# Shaping a minibinder against an acyl-CoA thioester hydrolase

The target is an acyl-CoA thioester hydrolase from Candidatus Kryptonia, or possibly one domain of it.

Target sequence: MNQAEINAEKFKFKIQVQVRSFDLDSYGIVHNSVYLKYFEIARTEYIRQALGIDPGRFFTDFYFVLAKNVCNYITPARFDEILDIYTRVTRVGNSSFEMEYLIEESKTKRTVATGETVIVLLNRETFKPEPIPESVRELIFKFEGNTVLTK

The 91-residue starting binder: GDPVLTYDQARVRVEAAIRAAQPSKTDQEVQARVDEIAAETKGANIEVTLRITPDPDDPRIQLLVFFIRRFDDDGDYLYFTKITHSLIIEQ

The two are predicted to dock like this:
């Protein structure tokens, strides 16, 4: 696995967040748990803006579970830095999709963190995997194009 | 602290966790899942630790949390990776 191969050119979507004081540890750098929250924010805005789906309805209509989180903590982020959080879908399987994240400091383009999530659609009652709806699959393909893997 | 694991030691720990959480899985299904979960623990210039803990917010989920410290060829620290896998506990 080589996170150094992740660069901003691979992404069509980003958001910005400003590092806040409550994000920091006692040494003034962003606590490692906060980066997963940054990924969550970016994922929610991807659903809203890139897919055109209301996130409230999406998470009410579909029971998604986060099966895997990966975060590479490359360099620390500090108070008052503005972070670009790039997000894309890299794979759509039968019942799952994978997202990739890149966090850069906005001025210097310094790589702060990279990440990956695997998200699985489950039946709410049986807790077993279900196929991703074709309508959602099509929206992802429409936005990302031919770069998305399908297995 | 938690002991540094070799790839083979990580595989043993992961297999045990899968079999405990998901006893209905066949040997083939278990080994495929072990291959997938432990893949990130294979390689040079890394130190791997693993924490296996129930999800405090969901008793149906067990978490396997890897911490991977990465080093260059000179032995100097580069960065670390945290990987969390969720195992659904069979009821």
């Amino acid at each position: 696995m080589n996170q150094a191969e992740i660069n901003a050119e691979k992404f069509k979507f980003k958001i910005q967040v400003q590092v806040r004081s409550f994000d920091l540890d006692s040494y003034g750098i962003v606590h490692n748990s906060v980066y997963l929250k940054y990924f969550e924010i970016a994922r929610t805005e991807y659903i809203r803006q890139a897919l055109g789906i209301d996130p409230g309805r999406f998470f009410t209509d579909f029971y998604f579970v986060l099966a895997k989180n990966v975060c590479n903590y490359i360099t620390p982020a500090r108070f008052d830095e503005i972070l670009d959080i790039y997000t894309r879908v890299t794979r759509v399987g039968n019942s799952s999709f994978e997202m990739e994240y890149l966090i850069e400091e906005s001025k210097t383009k310094r790589t702060v963190a990279t990440g990956e999530t695997v998200i699985v659609l489950l039946n709410r009652e049986t807790f077993k995997p279900e196929p991703i709806p074709e309508s959602v699959r099509e929206l992802i393909f429409k936005f990302e194009g031919n770069t998305v893997l399908t297995k | 602290g938690d002991p540094v694991l070799t790839y083979d030691q990580a595989r043993v720990r992961v297999e045990a966790a899968i079999r405990a959480a998901q006893p209905s899985k066949t040997d083939q299904e278990v080994q495929a899942r072990v291959d997938e979960i432990a893949a990130e623990t294979k390689g040079a210039n890394i130190e791997v630790t693993l924490r296996i803990t129930p999800d405090p917010d969901d008793p149906r989920i067990q978490l396997l949390v890897f911490f991977i410290r990465r080093f260059d060829d000179d032995g100097d620290y580069l960065y670390f990776t945290k990987i969390t896998h969720s195992l659904i506990i069979e009821q």

The site centres on the target's strand residues V65 to Y73, with helix residues N32 and L36 and the loop carrying F127 nearby. The binder's third strand runs alongside, its residues 80, 82, 84 and 86 making backbone hydrogen bonds with target Y73, C71, N69 and A67, respectively.

All structures and binding outcomes here are computed, not measured. Each round makes its replacements in the best design so far and is compared with it.

## Round 1

What happens to affinity when E40K/R60E/I83E is introduced into the binder? Predicted affinity falls sharply, and no reliable pose remains. Binder R60 originally rests on target F127, and I83 on target K68 and V70, while E40 only grazes the target. Placing carboxylates against nonpolar surfaces is a plausible cost, but no single replacement can be blamed.

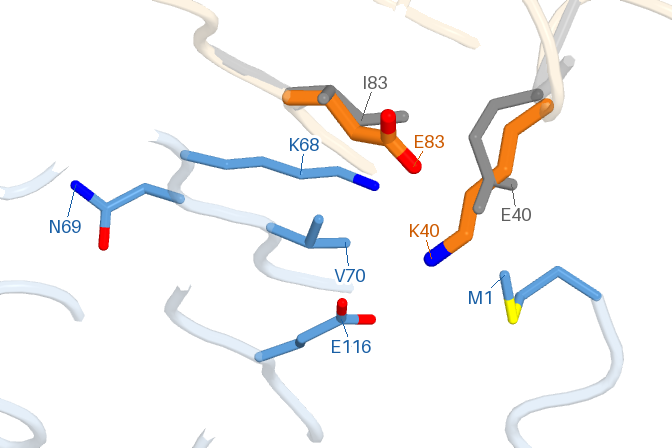
I83E and E40K are overlaid on the earlier pose near target K68 and V70, with old side chains gray, new ones orange and target residues blue. These views use one predicted model apiece and draw its polar contacts as dashes; the text follows the consensus of the predictions, so the two can differ.

## Round 2

How would binding shift if the binder took on L78Q? It is predicted to weaken greatly, with no dependable placement on the target. L78, in the third strand, only brushes target I74, so the contacts do not explain a loss this large. The leucine may instead support the binder's own fold.

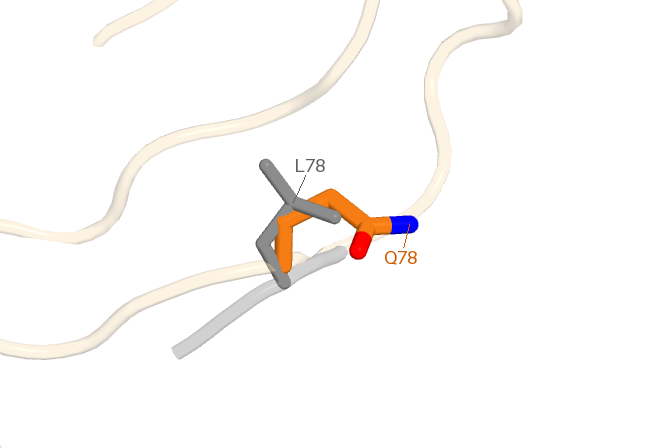
L78Q is overlaid on the earlier pose, with no target residue close enough to draw.

## Round 3

Should the F80M variant be considered a downgrade? No, it is a large predicted upgrade and becomes the best design so far. Binder F80 lies against target N32 and Y73. Methionine gives up the N32 contact but keeps both the packing and the backbone bond with Y73. Its flexible, nonpolar chain may fit this spot more easily than a rigid ring.

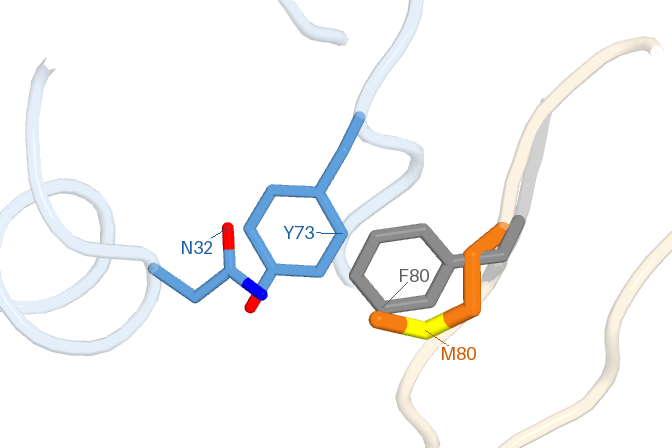
F80M is shown beside target N32 and Y73.

## Round 4

Is complex formation favoured or disfavoured by Y79F? It is disfavoured in the prediction, so tyrosine stays. Either ring at this third-strand position lies against target N72 and I74. The missing hydroxyl seems to matter, although the contacts do not show why.

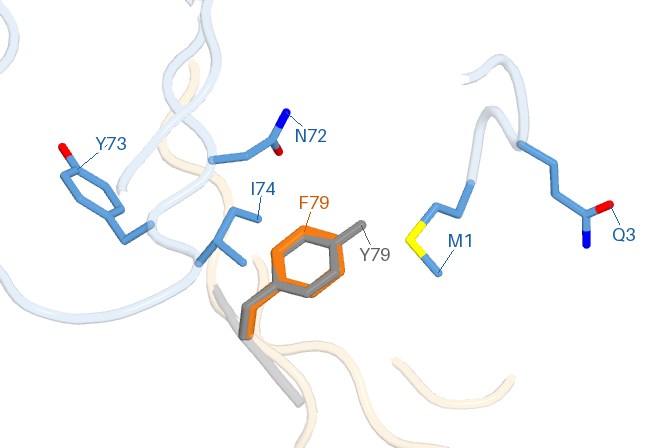
Y79F appears with target Q3, N72 and I74.

## Round 5

Would dropping Y79Q/K82R/I83A mean missing a better binder? No, predicted binding declines. Binder R82 gains a hydrogen bond to target N32 and contact with S33 and L36. However, Q79 now only skims target N72 and I74, and A83 loses isoleucine's close fit against target K68 and V70. The lost packing probably outweighs the gains.

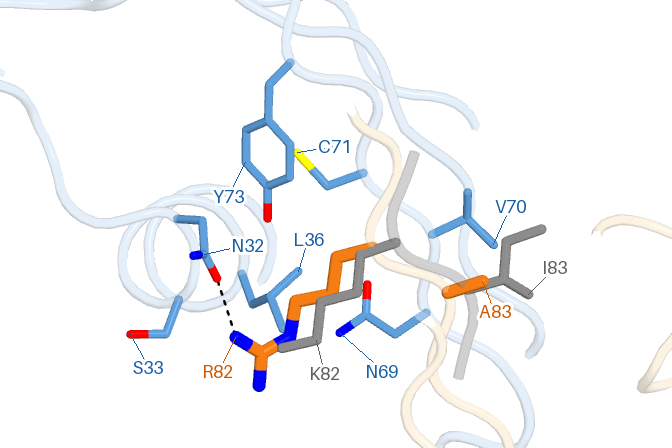
K82R and I83A are shown among target N32, S33, L36, V70 and Y73.

## Round 6

What happens to affinity when S86Q is introduced? Computed affinity falls. Like serine, glutamine at this third-strand position hydrogen-bonds to the backbone of target L66 and pairs with A67, and it adds packing against L66. The contacts reveal no loss, though holding a longer, more flexible chain in place may cost more.

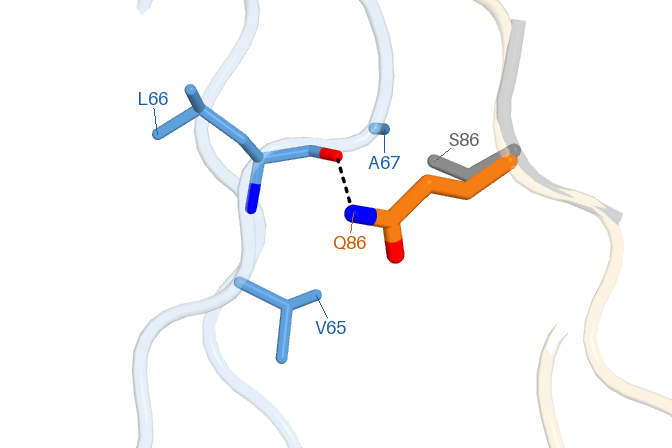
S86Q sits beside target V65, L66 and A67.

## Round 7

How would binding shift with Q28D/K82P? It is expected to weaken severely, and the complex has no trustworthy pose. Binder Q28, in the second helix, makes no lasting target contact, whereas K82 pairs its backbone with target C71 and leans on Y73. Proline lacks a backbone NH and distorts strands, making it the likelier cause.

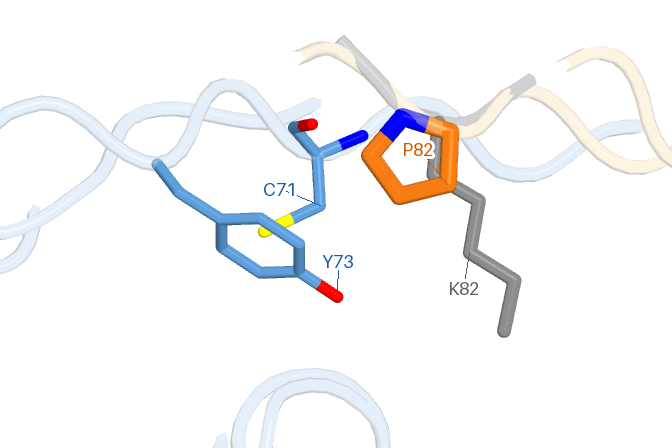
K82P is shown with target C71 and Y73.

## Round 8

Should M80I/T81S/I88M count as a downgrade? Yes, it is a predicted downgrade. Binder I80 keeps its contacts with target Y73, and M88 reaches target L122 as well as F127. S81 still hydrogen-bonds to target N72 but no longer nestles against it. Threonine's lost methyl group may matter, though the three effects cannot be separated.

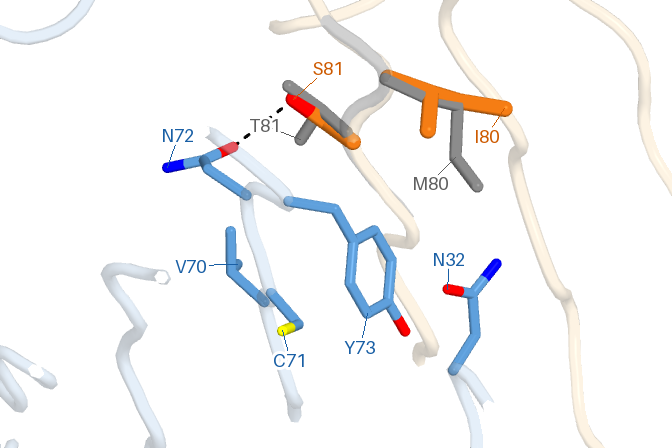
M80I and T81S appear near target N32, N72 and Y73.

## Round 9

Does M80Q favour or disfavour complex formation? It strongly disfavours the modelled complex, leaving no convincing pose. Glutamine is about as long as methionine, but it brings a polar amide to the position that meets the ring of target Y73. This suggests that nonpolar character matters here as well as shape.

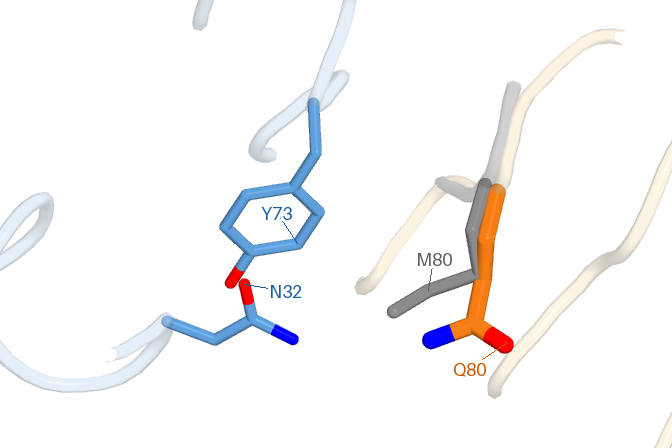
M80Q is overlaid on the earlier pose beside target N32 and Y73.

## Round 10

Would leaving out T81Y mean missing a better binder? No, predicted binding declines steeply, and the binder cannot be placed reliably. Its T81 both hydrogen-bonds to target N72 and fits against it. A tyrosine ring is probably too bulky to reproduce that short-range arrangement.

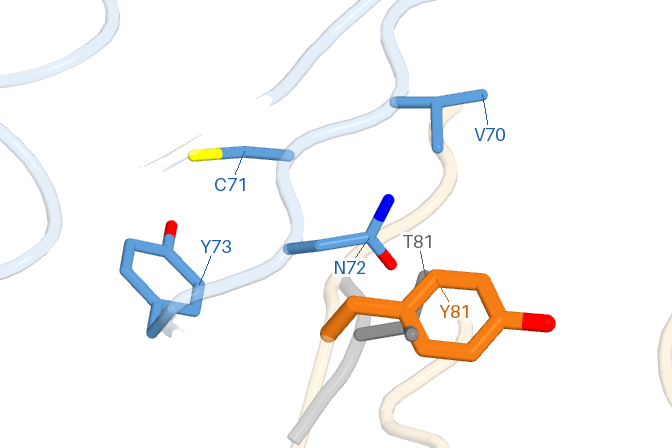
T81Y is overlaid on the earlier pose near target V70, C71, N72 and Y73.

## Round 11

What happens to affinity with M80F/T81F/S86Y? Predicted affinity falls a long way, and the binder takes a different pose. Its F80 now pairs with the backbone of target K12 and K14, F81 meets target K14, and Y86 meets target Q18. Three added rings may crowd the original strand pairing, and the new contacts evidently do not compensate.

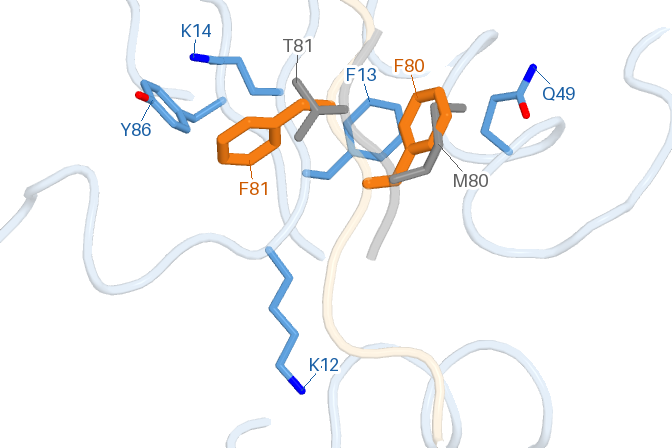
M80F and T81F are shown near target K12, F13, K14 and Q49, with the old binder laid onto the new pose.

## Round 12

How would binding shift if the binder took on D58N/K82E? It is predicted to strengthen, and both replacements carry forward. Binder E82 keeps the backbone bond with target C71 and the packing on Y73, and adds a hydrogen bond to Y73. Loop residue N58 preserves the hydrogen bond to target Y63. Nearby, binder R60 gains a hydrogen bond to the backbone of target E125, and binder I61 settles against target V65. Glutamate can accept a hydrogen bond where lysine's side chain cannot, which may help, but neither replacement is tested alone.

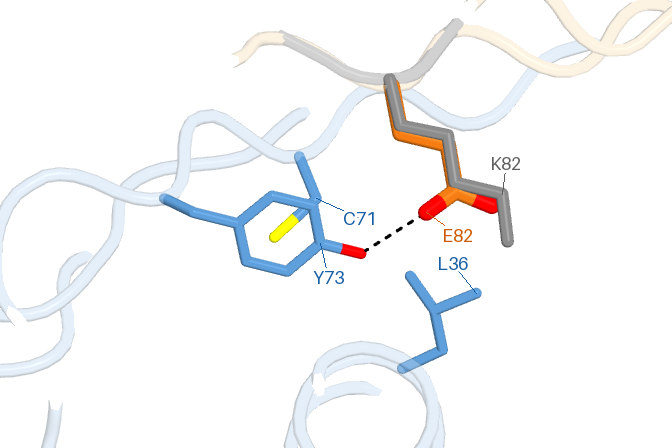
K82E appears with target L36, C71 and Y73.

## Round 13

Is Q28D on its own a downgrade? No, it is essentially a lateral move in predicted binding, and it is not kept. Neither residue at this helix position holds a target contact. This strengthens the inference that proline causes the loss in round 7.

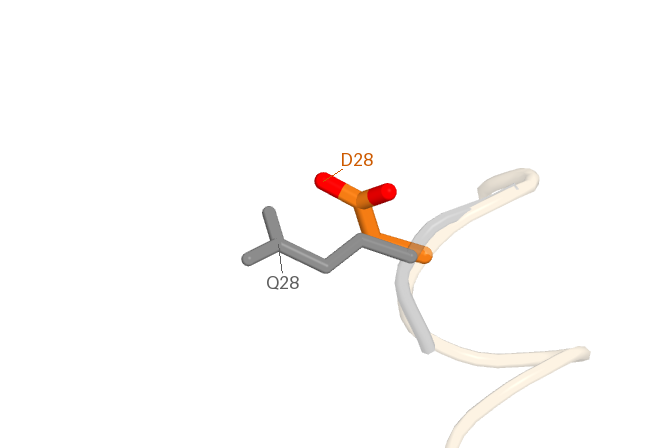
Q28D is shown with no target residue near enough to draw.

## Round 14

Is complex formation favoured or disfavoured by R60N/T84I? Neither, according to the prediction, so the pair is set aside. The shorter binder N60 loses the bond to target E125 and only grazes F127, a contact binder I61 loses too. I84 retains the backbone pairing with target N69. These loop contacts may be dispensable, unless isoleucine offsets their loss.

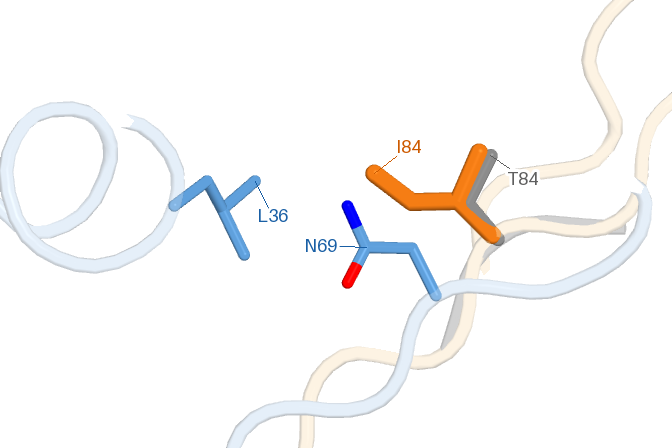
T84I sits near target L36 and N69.

## Round 15

Would passing over R70F/I83Q/T84Y mean missing a better binder? No, computed binding drops heavily. Binder position 70, in the second strand, has no stable target contact either way. Y84 adds packing on target L36 and N69, but Q83 loses contact with target K68, and binder E40 loses its salt bridge to that lysine. A loosened hold around K68 is one possible explanation.

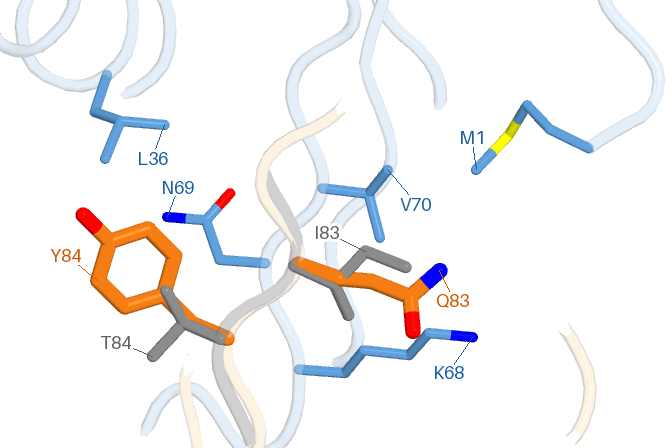
T84Y and I83Q are shown among target L36, K68, N69 and V70.

## Round 16

What happens to affinity when I46L is introduced? Predicted affinity holds about steady, and isoleucine stays. This first-strand position has no persistent target contact with either of these similar side chains. Binder I61 loses its contact with target V65 at little apparent cost.

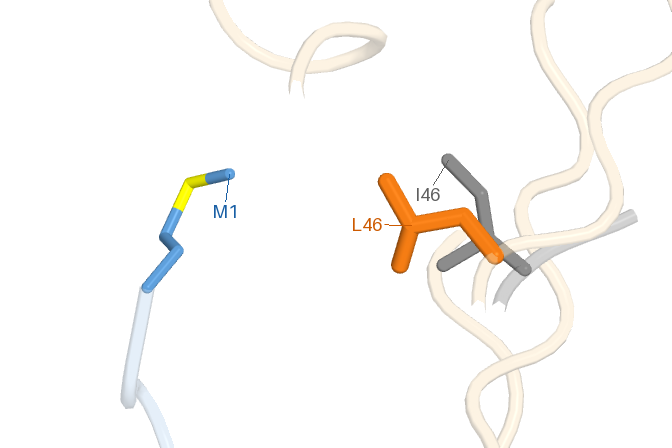
I46L appears with target M1.

## Round 17

How would binding shift with K42R/Y79M? It is predicted to weaken greatly. Binder loop position 42 makes no steady target contact before or after. M79 still meets target N72 and I74 but loses tyrosine's contact with target Q3, while binder I88 gains contact with target L122. The result fits a preference for tyrosine at 79, though K42R may contribute.

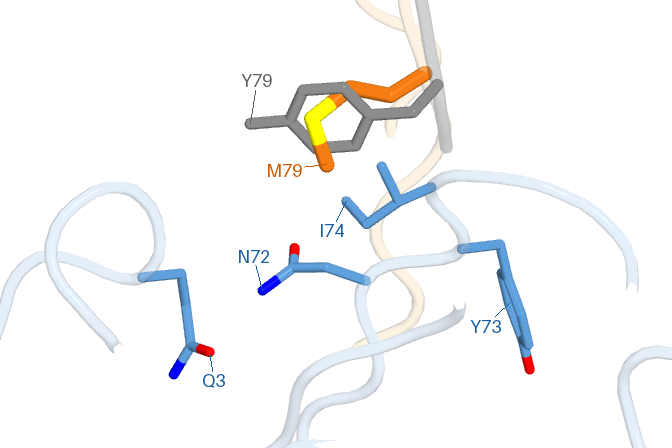
Y79M is shown near target Q3, N72 and I74.

## Round 18

Should A44P/D76N/T84H be considered a downgrade? No, it is a predicted upgrade, and all three replacements are kept. Binder H84 maintains the backbone bond with target N69 and now also rests against that residue, while binder I61 loses contact with target F127. Loop positions 44 and 76 have no lasting target contacts. The histidine ring may help, but so might a loop stiffened by proline.

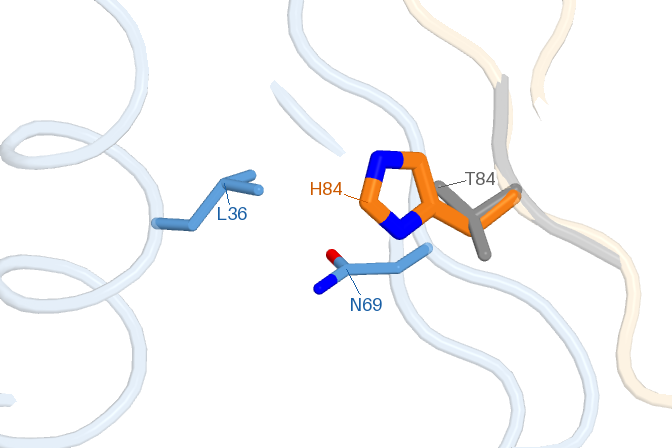
T84H appears beside target L36 and N69.

## Which design comes out best?

The round 18 design is best overall. It carries A44P/D58N/D76N/F80M/K82E/T84H and is predicted to bind far better than the start, with a confidently modelled interface.

Final sequence: GDPVLTYDQARVRVEAAIRAAQPSKTDQEVQARVDEIAAETKGPNIEVTLRITPDPDNPRIQLLVFFIRRFDDDGNYLYMTEIHHSLIIEQ

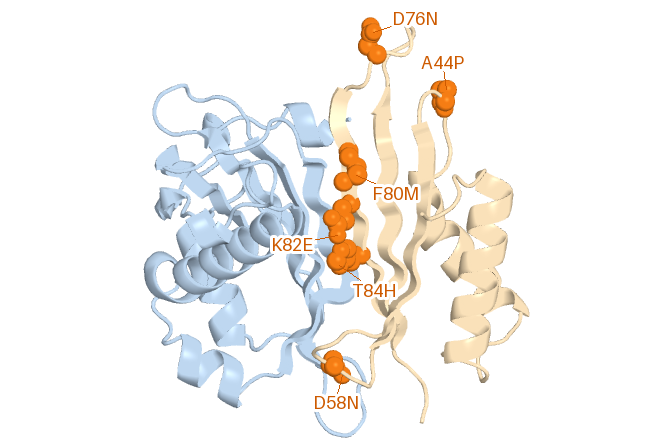
The final complex shows the target in pale blue and the binder in pale orange, with side chains that differ from the start as orange spheres.

## What does this target want from a binder?

The predictions favour an unbroken strand whose positions 80, 82, 84 and 86 pair with the target's backbone from Y73 to A67. The clearest side-chain gain comes from flexible, nonpolar methionine at 80, against target Y73. They also favour tyrosine at 79 over target N72 and I74, compact threonine at 81 to hydrogen-bond with target N72, and small serine at 86 beside target L66 and A67.

Glutamate at 82, nonpolar isoleucine at 83 against target K68 and V70, and histidine at 84 also appear suitable, though their evidence comes from combined replacements. Binder residues 58, 60, 61 and 88 extend the interface, but some contacts of 60 and 61 seem expendable.

The predictions argue against proline in the pairing strand, a polar amide at 80, bulky side chains at 81 or 86, and probably small or polar ones at 83. They also favour leucine over glutamine at 78, despite its faint contact with the target.